# Mutating a nanobody against a Cupriavidus ABM domain-containing protein

The target, an ABM domain-containing protein from Cupriavidus: MIKEIAQITIKPGMDKQFEHGVSQATPLFLRSHGCHGVQLFRSIEQPDQYTLVVDWETVDDHMVLFRESPEFQQWRGLVAETFAAPPHVHHESKVL

The starting nanobody, numbered sequentially along its chain: EVQLVESGGGLVQPGGSLTLSCAASGSIGSIIEMAWYRQAPGKKRELVAGIRIDGRAEYMDSVKGRFTISRDNAKNSVYLQMNSLRAEDTAVYYCAAIILKRGVFRRYWGQGTLVTVSS

Here is the predicted structure of the unmutated complex.
């Protein structure tokens, strides 16, 4: 089990649209092979910045299977208008 | 904990009908979507139909017009009406739910119920 960490900066005034888009997209993630959970955090210090955390069985479930799926295109269609910049994405494993 | 319990599977002749039911119980937060998946022997599990809390439904192409998904939000239940059944519909059918609980969206599975379509 690994975590996708997507750091996303949102255009001014589009926070409600983005949050709604993520909520609508949770079935797209969770029906994808290897996906087990989705969380969204908003930075307190920089409120235009969010962290999307997605639980995957493997990195390839995210970076190959999901990224090449129609579900990924649907996800982008729900939220990409709100992005101020391309998301920064990396992966972490839980150690404790 | 969240528990999904399916019922309604069985043996049916081609052209026949079955209704599958699934009830969610336990420490249920907000149910965002309920869905039916199926897995035939030697095949991958596939989404058959899903229904969101607002009633919006989606179906795989091969079941459109034959299957109807519905939900009863008060009972935390989902139903799959299966009509005009074909041999290709033979599979174990799994109930699934996407639940928001303590800030985490998670998918939960039932144990599955067998549907056999045979002459």
């Amino acid at each position: 089990m690994i975590k996708e960490i997507a750091q996303i900066t949102i255009k001014p005034g589009m926070d409600k649209q983005f949050e709604h888009g993520v909520s609508q997209a949770t079935p797209l993630f969770l029906r994808s092979h290897g996906c087990h959970g989705v969380q969204l955090f908003r930075s307190i210090e920089q409120p235009d910045q969010y962290t999307l955390v997605v639980d995957w069985e493997t990195v390839d479930d995210h970076m190959v299977l999901f990224r090449e799926s129609p579900e990924f295109q649907q996800w982008r269609g729900l939220v990409a208008e709100t992005f101020a910049a391309p998301p920064h994405v990396h992966h972490e494993s839980k150690v404790l | 904990e969240v528990q999904l319990v399916e019922s309604g599977g069985g043996l049916v002749q081609p052209g026949g009908s079955l209704t599958l039911s699934c009830a969610a119980s336990g420490s249920i937060g907000s149910i965002i979507e309920m869905a039916w998946y199926r897995q035939a022997p030697g095949k991958k599990r596939e989404l058959v139909a899903g229904i969101r809390i607002d009633g919006r439904a989606e179906y795989m192409d091969s079941v459109k017009g034959r299957f109807t998904i519905s939900r009863d939000n008060a009972k935390n239940s989902v139903y799959l009406q299966m009509n005009s059944l074909r041999a290709e519909d033979t599979a174990v059918y799994y109930c699934a739910a996407i639940i928001l609980k303590r800030g985490v969206f998670r998918r939960y599975w039932g144990q599955g119920t067998l549907v056999t379509v045979s002459s």

All structures and binding effects described here were predicted by computer, and none was measured.

## 1. R56Y/R106W

The first candidate replaced two binder arginines with aromatic residues. Arg56, in CDR2, only grazed target Gln24, while Arg106, in CDR3, hydrogen-bonded to the backbone of target His36 and formed a salt bridge with target Asp55.

With R56Y/R106W, the predicted grip on the target loosened, so the starting design remained the baseline, the best design so far. The variant could not be placed reliably on the target. Tryptophan cannot form a salt bridge, which may have mattered, but this pair alone could not show which mutation was responsible.

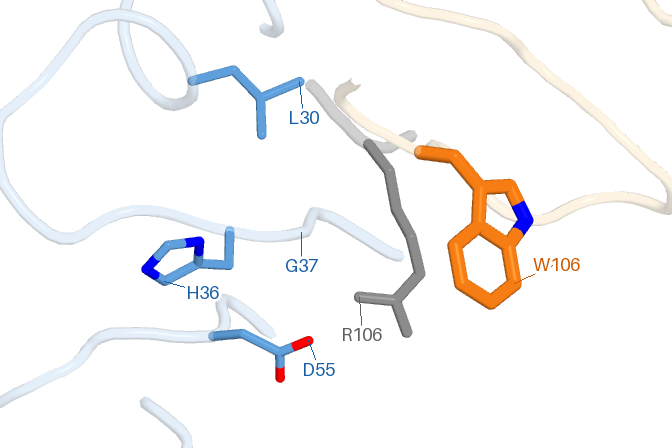
R106W is overlaid on the earlier design's pose, with the old side chain gray, the new one orange, and target Leu30, His36, Gly37 and Asp55 blue. Here and below, any dashes link polar atoms that lie close in one sampled model; a bond that most other predictions lack is treated as absent in the text.

## 2. R107Y

Binder Arg107, in CDR3, lay against target Leu30 and hydrogen-bonded to its backbone. The R107Y variant was predicted to perform worse than the baseline and was dropped. No dependable binding geometry emerged. A rigid tyrosine was probably less able than a flexible arginine to cover the leucine while also reaching its backbone.

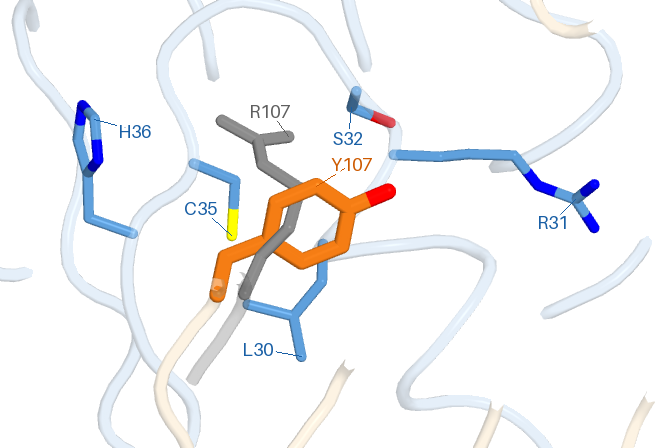
R107Y is overlaid on the earlier pose beside target Leu30, Arg31 and His36.

## 3. R52M

Binder Arg52, in CDR2, hydrogen-bonded to the backbone of target Gln24. In the modelled complex, the R52M variant bound far more favorably than the baseline and took its place.

Met52 gave up the hydrogen bond and nestled against target Gln24 and Pro27, while binder Ile98 gained a contact with target Thr26. This helical patch apparently suited a pliable nonpolar side chain better than a charged one, which is costly to withdraw from water.

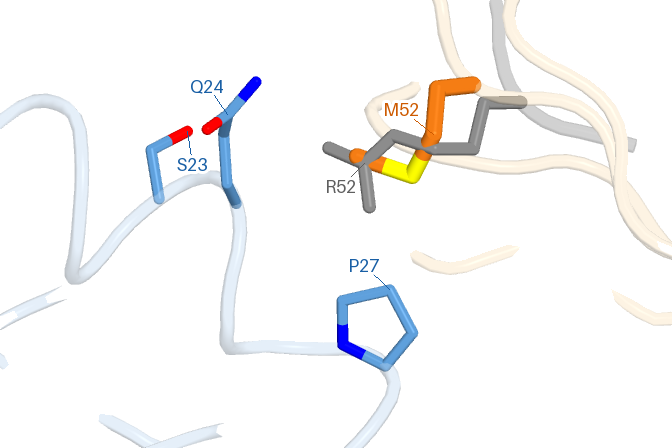
R52M is shown with target Ser23, Gln24 and Pro27.

## 4. E33Y

In the new baseline, binder Glu33, in CDR1, rested on target Pro27 and formed a salt bridge with target Arg31. E33Y was computed to be an affinity-enhancing change and was carried forward.

Tyr33 kept the proline contact without the salt bridge. Aromatic rings often pair well with proline rings, and that fit plausibly outweighed the lost charge pair.

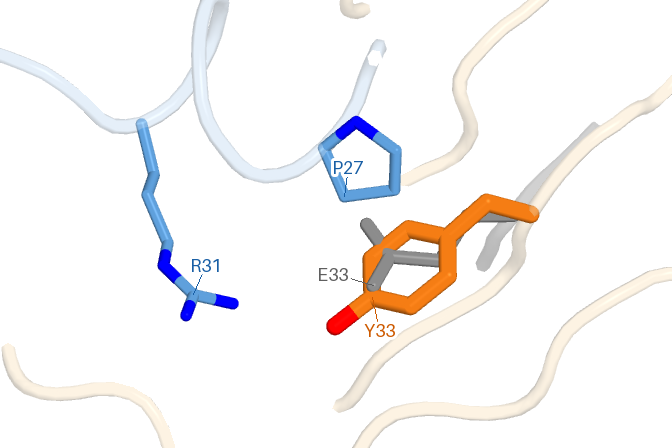
E33Y is shown with target Pro27 and Arg31.

## 5. R107A

This candidate cut binder Arg107, which engaged target Leu30 through both packing and a hydrogen bond, down to alanine. R107A compromised the predicted affinity and was not kept.

Ala107 only brushed the leucine, and a new contact between binder Tyr37 and target Arg31 did not make up the difference. Together with R107Y, this suggested that the position needed arginine's combination of reach, flexibility and hydrogen bonding.

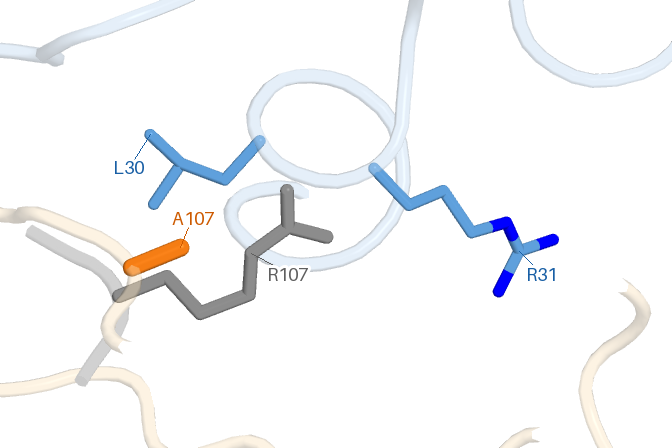
R107A appears beside target Leu30 and Arg31.

## 6. M52N

The binder was altered by M52N, placing asparagine where methionine had covered target Gln24 and Pro27. Its predicted grip loosened sharply, and Met52 stayed.

The variant's position on the target was too uncertain to assign contacts. Asparagine is shorter and more polar than methionine, so it probably could not supply the same nonpolar cover over the proline.

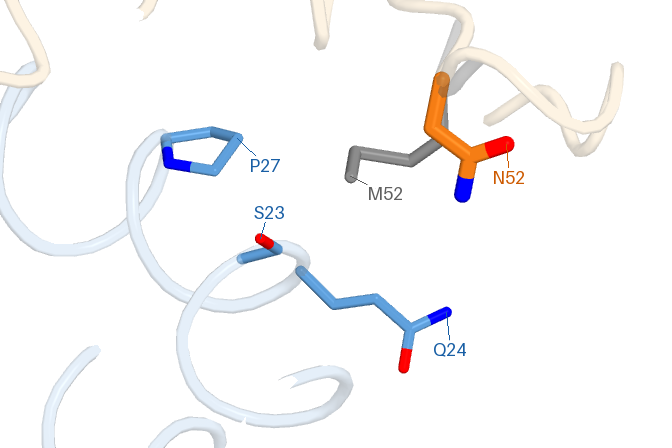
M52N appears beside target Ser23, Gln24 and Pro27.

## 7. E58Q

Binder Glu58, in CDR2, formed a salt bridge with target Arg31. Against the target, the E58Q variant was predicted to perform far worse than the baseline, and it was discarded.

No trustworthy arrangement of the complex was found. Glutamine has nearly the shape of glutamate but no charge, which pointed to the charge as the important feature. With binder Glu33 already replaced, Glu58 had supplied the remaining salt bridge to that arginine.

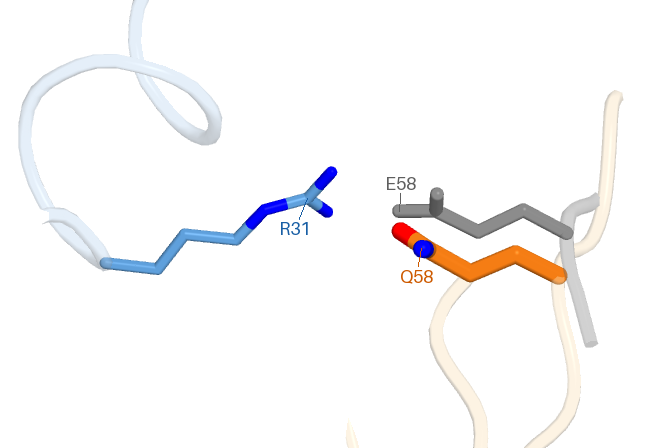
E58Q is shown with target Arg31.

## 8. F105I

Binder Phe105, in CDR3, pressed against target Thr26 and Val38, and its backbone hydrogen-bonded to the backbone of that valine. In the modelled complex, the F105I variant bound far less favorably, leaving the baseline unchanged.

Its contacts could not be established. Isoleucine is also hydrophobic, so the likely loss was one of shape: a smaller, branched side chain may not span the target's helix and strand as the flat ring did.

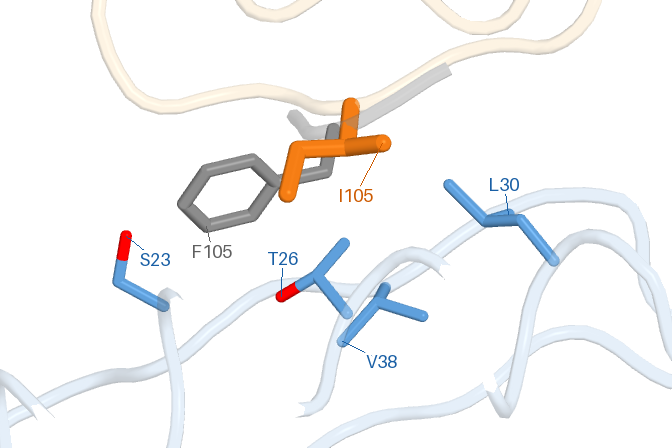
F105I is shown among target Ser23, Thr26, Leu30 and Val38.

## 9. I32N/A57T

Binder Ile32, in CDR1, only skimmed target Ser23 and Thr26, and binder Ala57, in CDR2, had no lasting contact with the target. I32N/A57T was predicted to enhance affinity, and both mutations entered the baseline.

Asn32 hydrogen-bonded to the side chains of target Ser23 and Thr26 and to the serine's backbone. Thr57 still made no consistent contact, while binder Val104 gained packing against target Gly37. Giving two hydroxyl groups an amide partner was a plausible source of the gain, although neither mutation was tested alone.

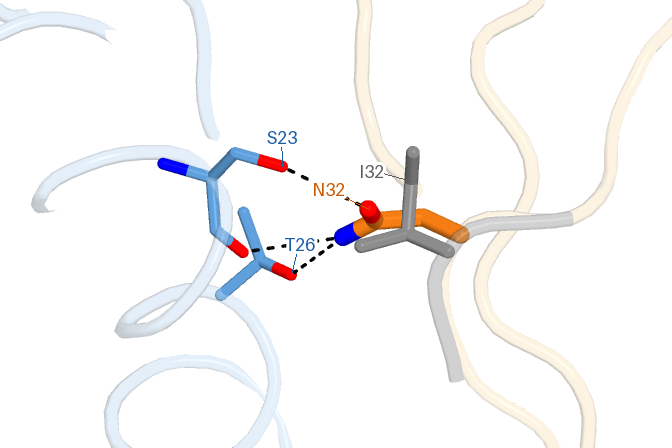
I32N is shown with target Ser23 and Thr26.

## 10. V104I

Binder Val104, in CDR3, sat against Gly37 and Gln39 on a target strand. Introduced into the binder, V104I roughly conserved the predicted affinity, and valine was retained. Ile104 touched the same residues, so its extra carbon apparently found little more to do.

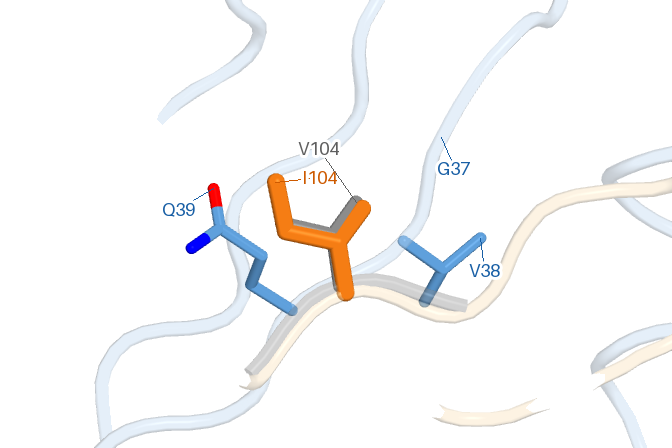
V104I appears beside target Gly37, Val38 and Gln39.

## 11. D54E

The binder was altered by D54E, lengthening a CDR2 aspartate that hydrogen-bonded to target Gln24. Its predicted grip stayed about as it was, and the mutation was not adopted.

Glu54 made no persistent contact, and binder Arg56 also lost its hydrogen bond to target Gln24, while binder Leu47 came to rest on target Arg31. Either the lost bonds contributed little, as is common where water competes for them, or the new packing offset them.

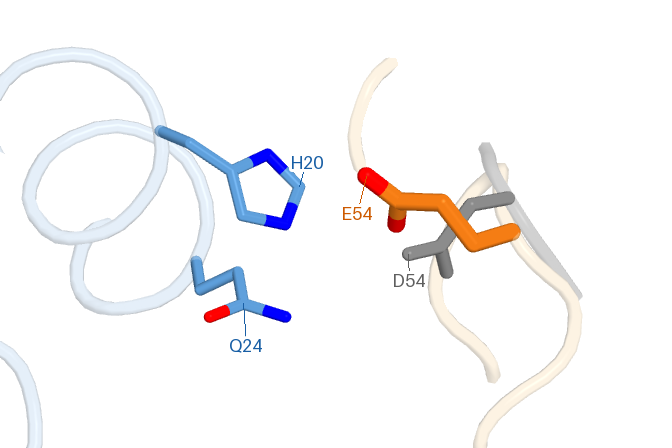
D54E is shown with target His20 and Gln24.

## 12. Y33K/R106S

Binder Tyr33 lay on target Pro27, and binder Arg106 hydrogen-bonded to the backbone of target His36, by now without its earlier salt bridge. The Y33K/R106S variant performed far worse than the baseline in the prediction and was set aside.

It had no reliable placement on the target. Lysine removed a ring and may have brought positive charge near target Arg31, while serine was probably too short to preserve the hydrogen bond. Either or both could have caused the loss.

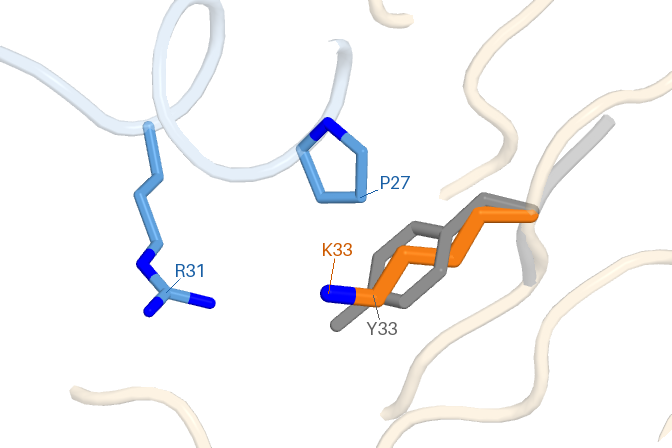
Y33K is overlaid on the earlier pose beside target Pro27 and Arg31.

## 13. M52Y/R102G

Binder Met52 covered target Gln24 and Pro27, whereas binder Arg102, in CDR3, had no stable partner on the target. In the modelled complex, the M52Y/R102G variant bound less favorably than the baseline, and neither mutation was kept.

Tyr52 touched the same residues as methionine, and Gly102 remained unengaged, so the contacts did not explain the decline. The ring may have fitted less snugly, or glycine may have made the loop too mobile.

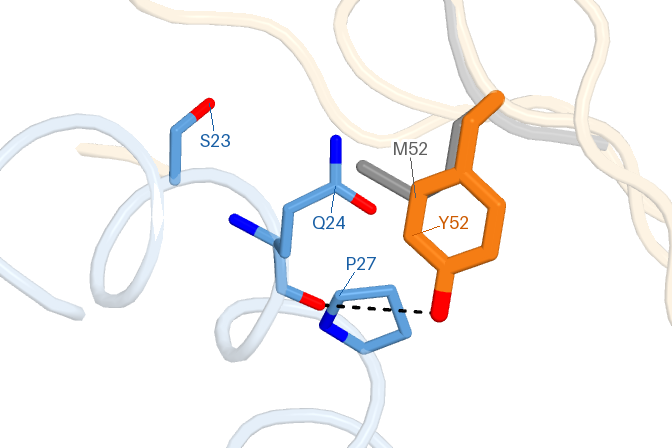
M52Y is shown with target Ser23, Gln24 and Pro27.

## 14. R106W

This candidate applied R106W alone, replacing the binder arginine that hydrogen-bonded to the backbone of target His36. It was computed to be a strongly affinity-reducing change and was rejected.

Trp106 made only glancing contact with the histidine. Binder Val104 also lost its packing against target Gly37, although binder Leu47 gained a contact with target Arg31. The bulky ring probably could not present a hydrogen bond donor where arginine had.

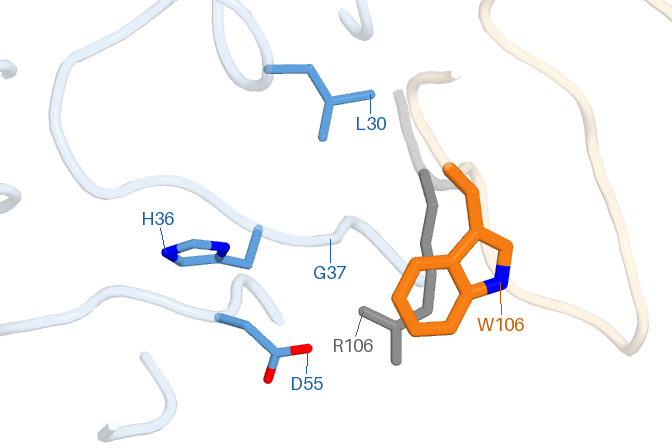
R106W is shown with target Leu30, His36, Gly37 and Asp55.

## 15. R106L

Leucine next replaced binder Arg106, the hydrogen bond partner of the target's His36 backbone. R106L severely compromised the predicted affinity, and the baseline stood.

Leu106 came only into light contact with target Leu30, His36 and Gly37. Its side chain cannot donate a hydrogen bond, and such loose nonpolar contact was apparently no substitute.

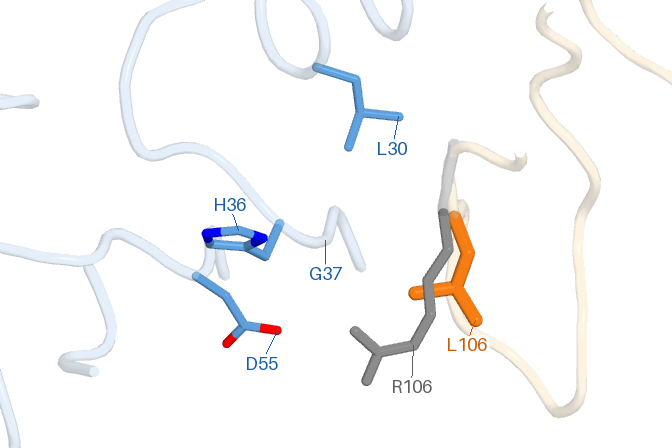
R106L appears beside target Leu30, His36, Gly37 and Asp55.

## 16. D54T/V104Q

Binder Asp54 hydrogen-bonded to target Gln24, and binder Val104 leaned on target Gly37 and Gln39. With D54T/V104Q, the expected grip was essentially unchanged, so the baseline was kept.

Gln104 preserved the packing and added a hydrogen bond to target Asp55, while Thr54 had no regular contact. Binder Arg56 lost its bond to target Gln24, and binder Phe105 lost its packing against target Val38. Gains and losses may have cancelled, though D54E and V104I had also suggested that these positions were tolerant.

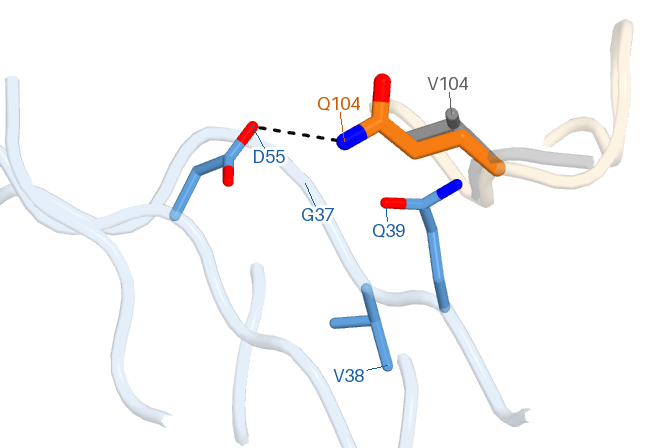
V104Q is shown with target Gly37, Val38, Gln39 and Asp55.

## 17. N32S/F105V

Binder Asn32 hydrogen-bonded to target Ser23 and Thr26, while binder Phe105 bridged target Thr26 and Val38 and paired with the valine's backbone. The N32S/F105V variant was predicted to perform far worse than the baseline and was dropped.

Its binding geometry was unresolved. Removing the ring could have been enough, judging from F105I, but the shorter serine may also have forfeited hydrogen bonds.

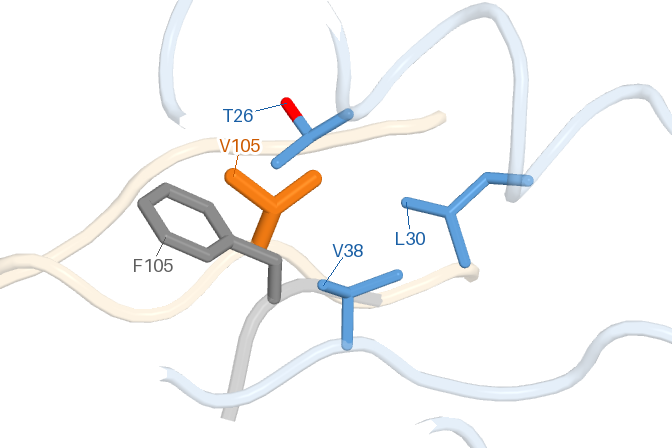
F105V appears beside target Thr26, Leu30 and Val38.

## 18. M52R

This mutation restored the binder's original arginine where Met52 lay against target Gln24 and Pro27. In the modelled complex, the M52R variant bound less favorably than the baseline, so methionine remained.

Arg52 still rested on the glutamine, but it lost the proline and did not recover its original hydrogen bond. This supported the inference that a well-fitting nonpolar contact with target Pro27 was valuable here.

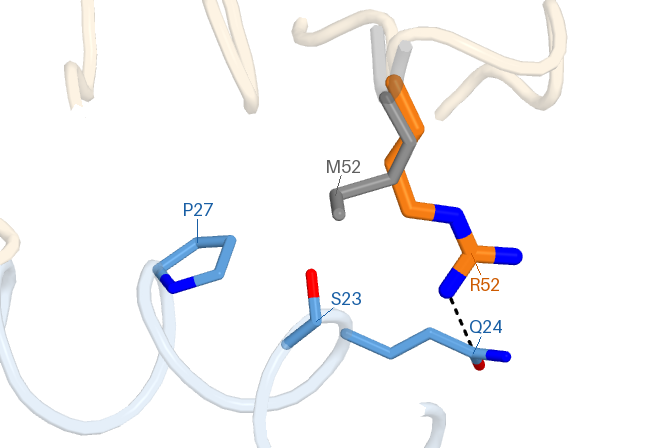
M52R is shown with target Ser23, Gln24 and Pro27.

## 19. R106F

Phenylalanine replaced binder Arg106, which reached the backbone of target His36 with a hydrogen bond. R106F was predicted to reduce affinity greatly and was not adopted.

Phe106 merely brushed target Leu30 and His36. Like tryptophan and leucine, it lost the bond without gaining close packing, suggesting that this site called for a long polar donor.

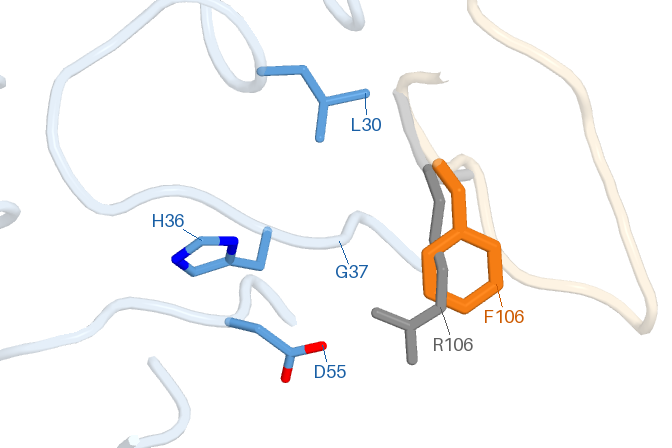
R106F is shown with target Leu30, His36, Gly37 and Asp55.

## The resulting design and what the target favored

The best design overall was candidate 9, which carried I32N/E33Y/R52M/A57T relative to the start. It was predicted to bind far better than the starting nanobody, and its interface was modelled with confidence.

Its sequence: EVQLVESGGGLVQPGGSLTLSCAASGSIGSINYMAWYRQAPGKKRELVAGIMIDGRTEYMDSVKGRFTISRDNAKNSVYLQMNSLRAEDTAVYYCAAIILKRGVFRRYWGQGTLVTVSS

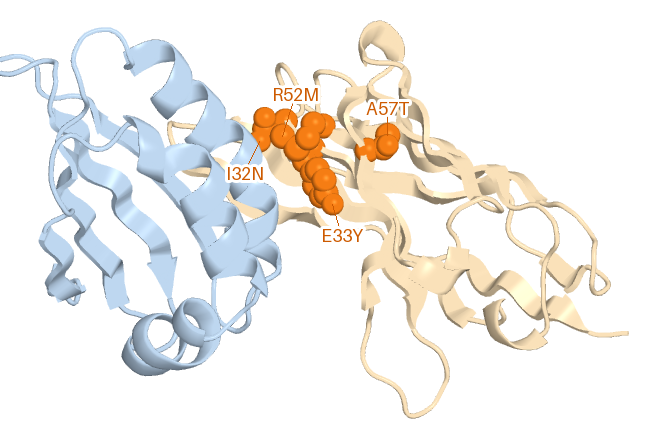
The whole final complex shows the target in pale blue and the binder in pale orange, with side chains that differ from the start as orange spheres.

Along the target's helical surface, the predictions favored nonpolar cover around Pro27, supplied by the binder's flexible Met52, aromatic Tyr33 and aliphatic Ile98, the last of which was never varied. Around that patch they favored matched polar partners: a negative charge at binder position 58 for target Arg31, an arginine at 107 for target Leu30 and its backbone, and probably an asparagine at 32 for target Ser23 and Thr26.

Along the target's strand, the predictions favored an aromatic ring at binder position 105, whose backbone paired with target Val38, and an arginine at 106 reaching the backbone of target His36. Binder positions 54 and 104 accepted the alternatives tried without a clear gain.

The changes to avoid, by these predictions, were neutralizing binder Glu58, shrinking Phe105 to a branched aliphatic residue, replacing Arg106 or Arg107 with hydrophobic or aromatic residues, and putting a short polar or positively charged side chain at position 52.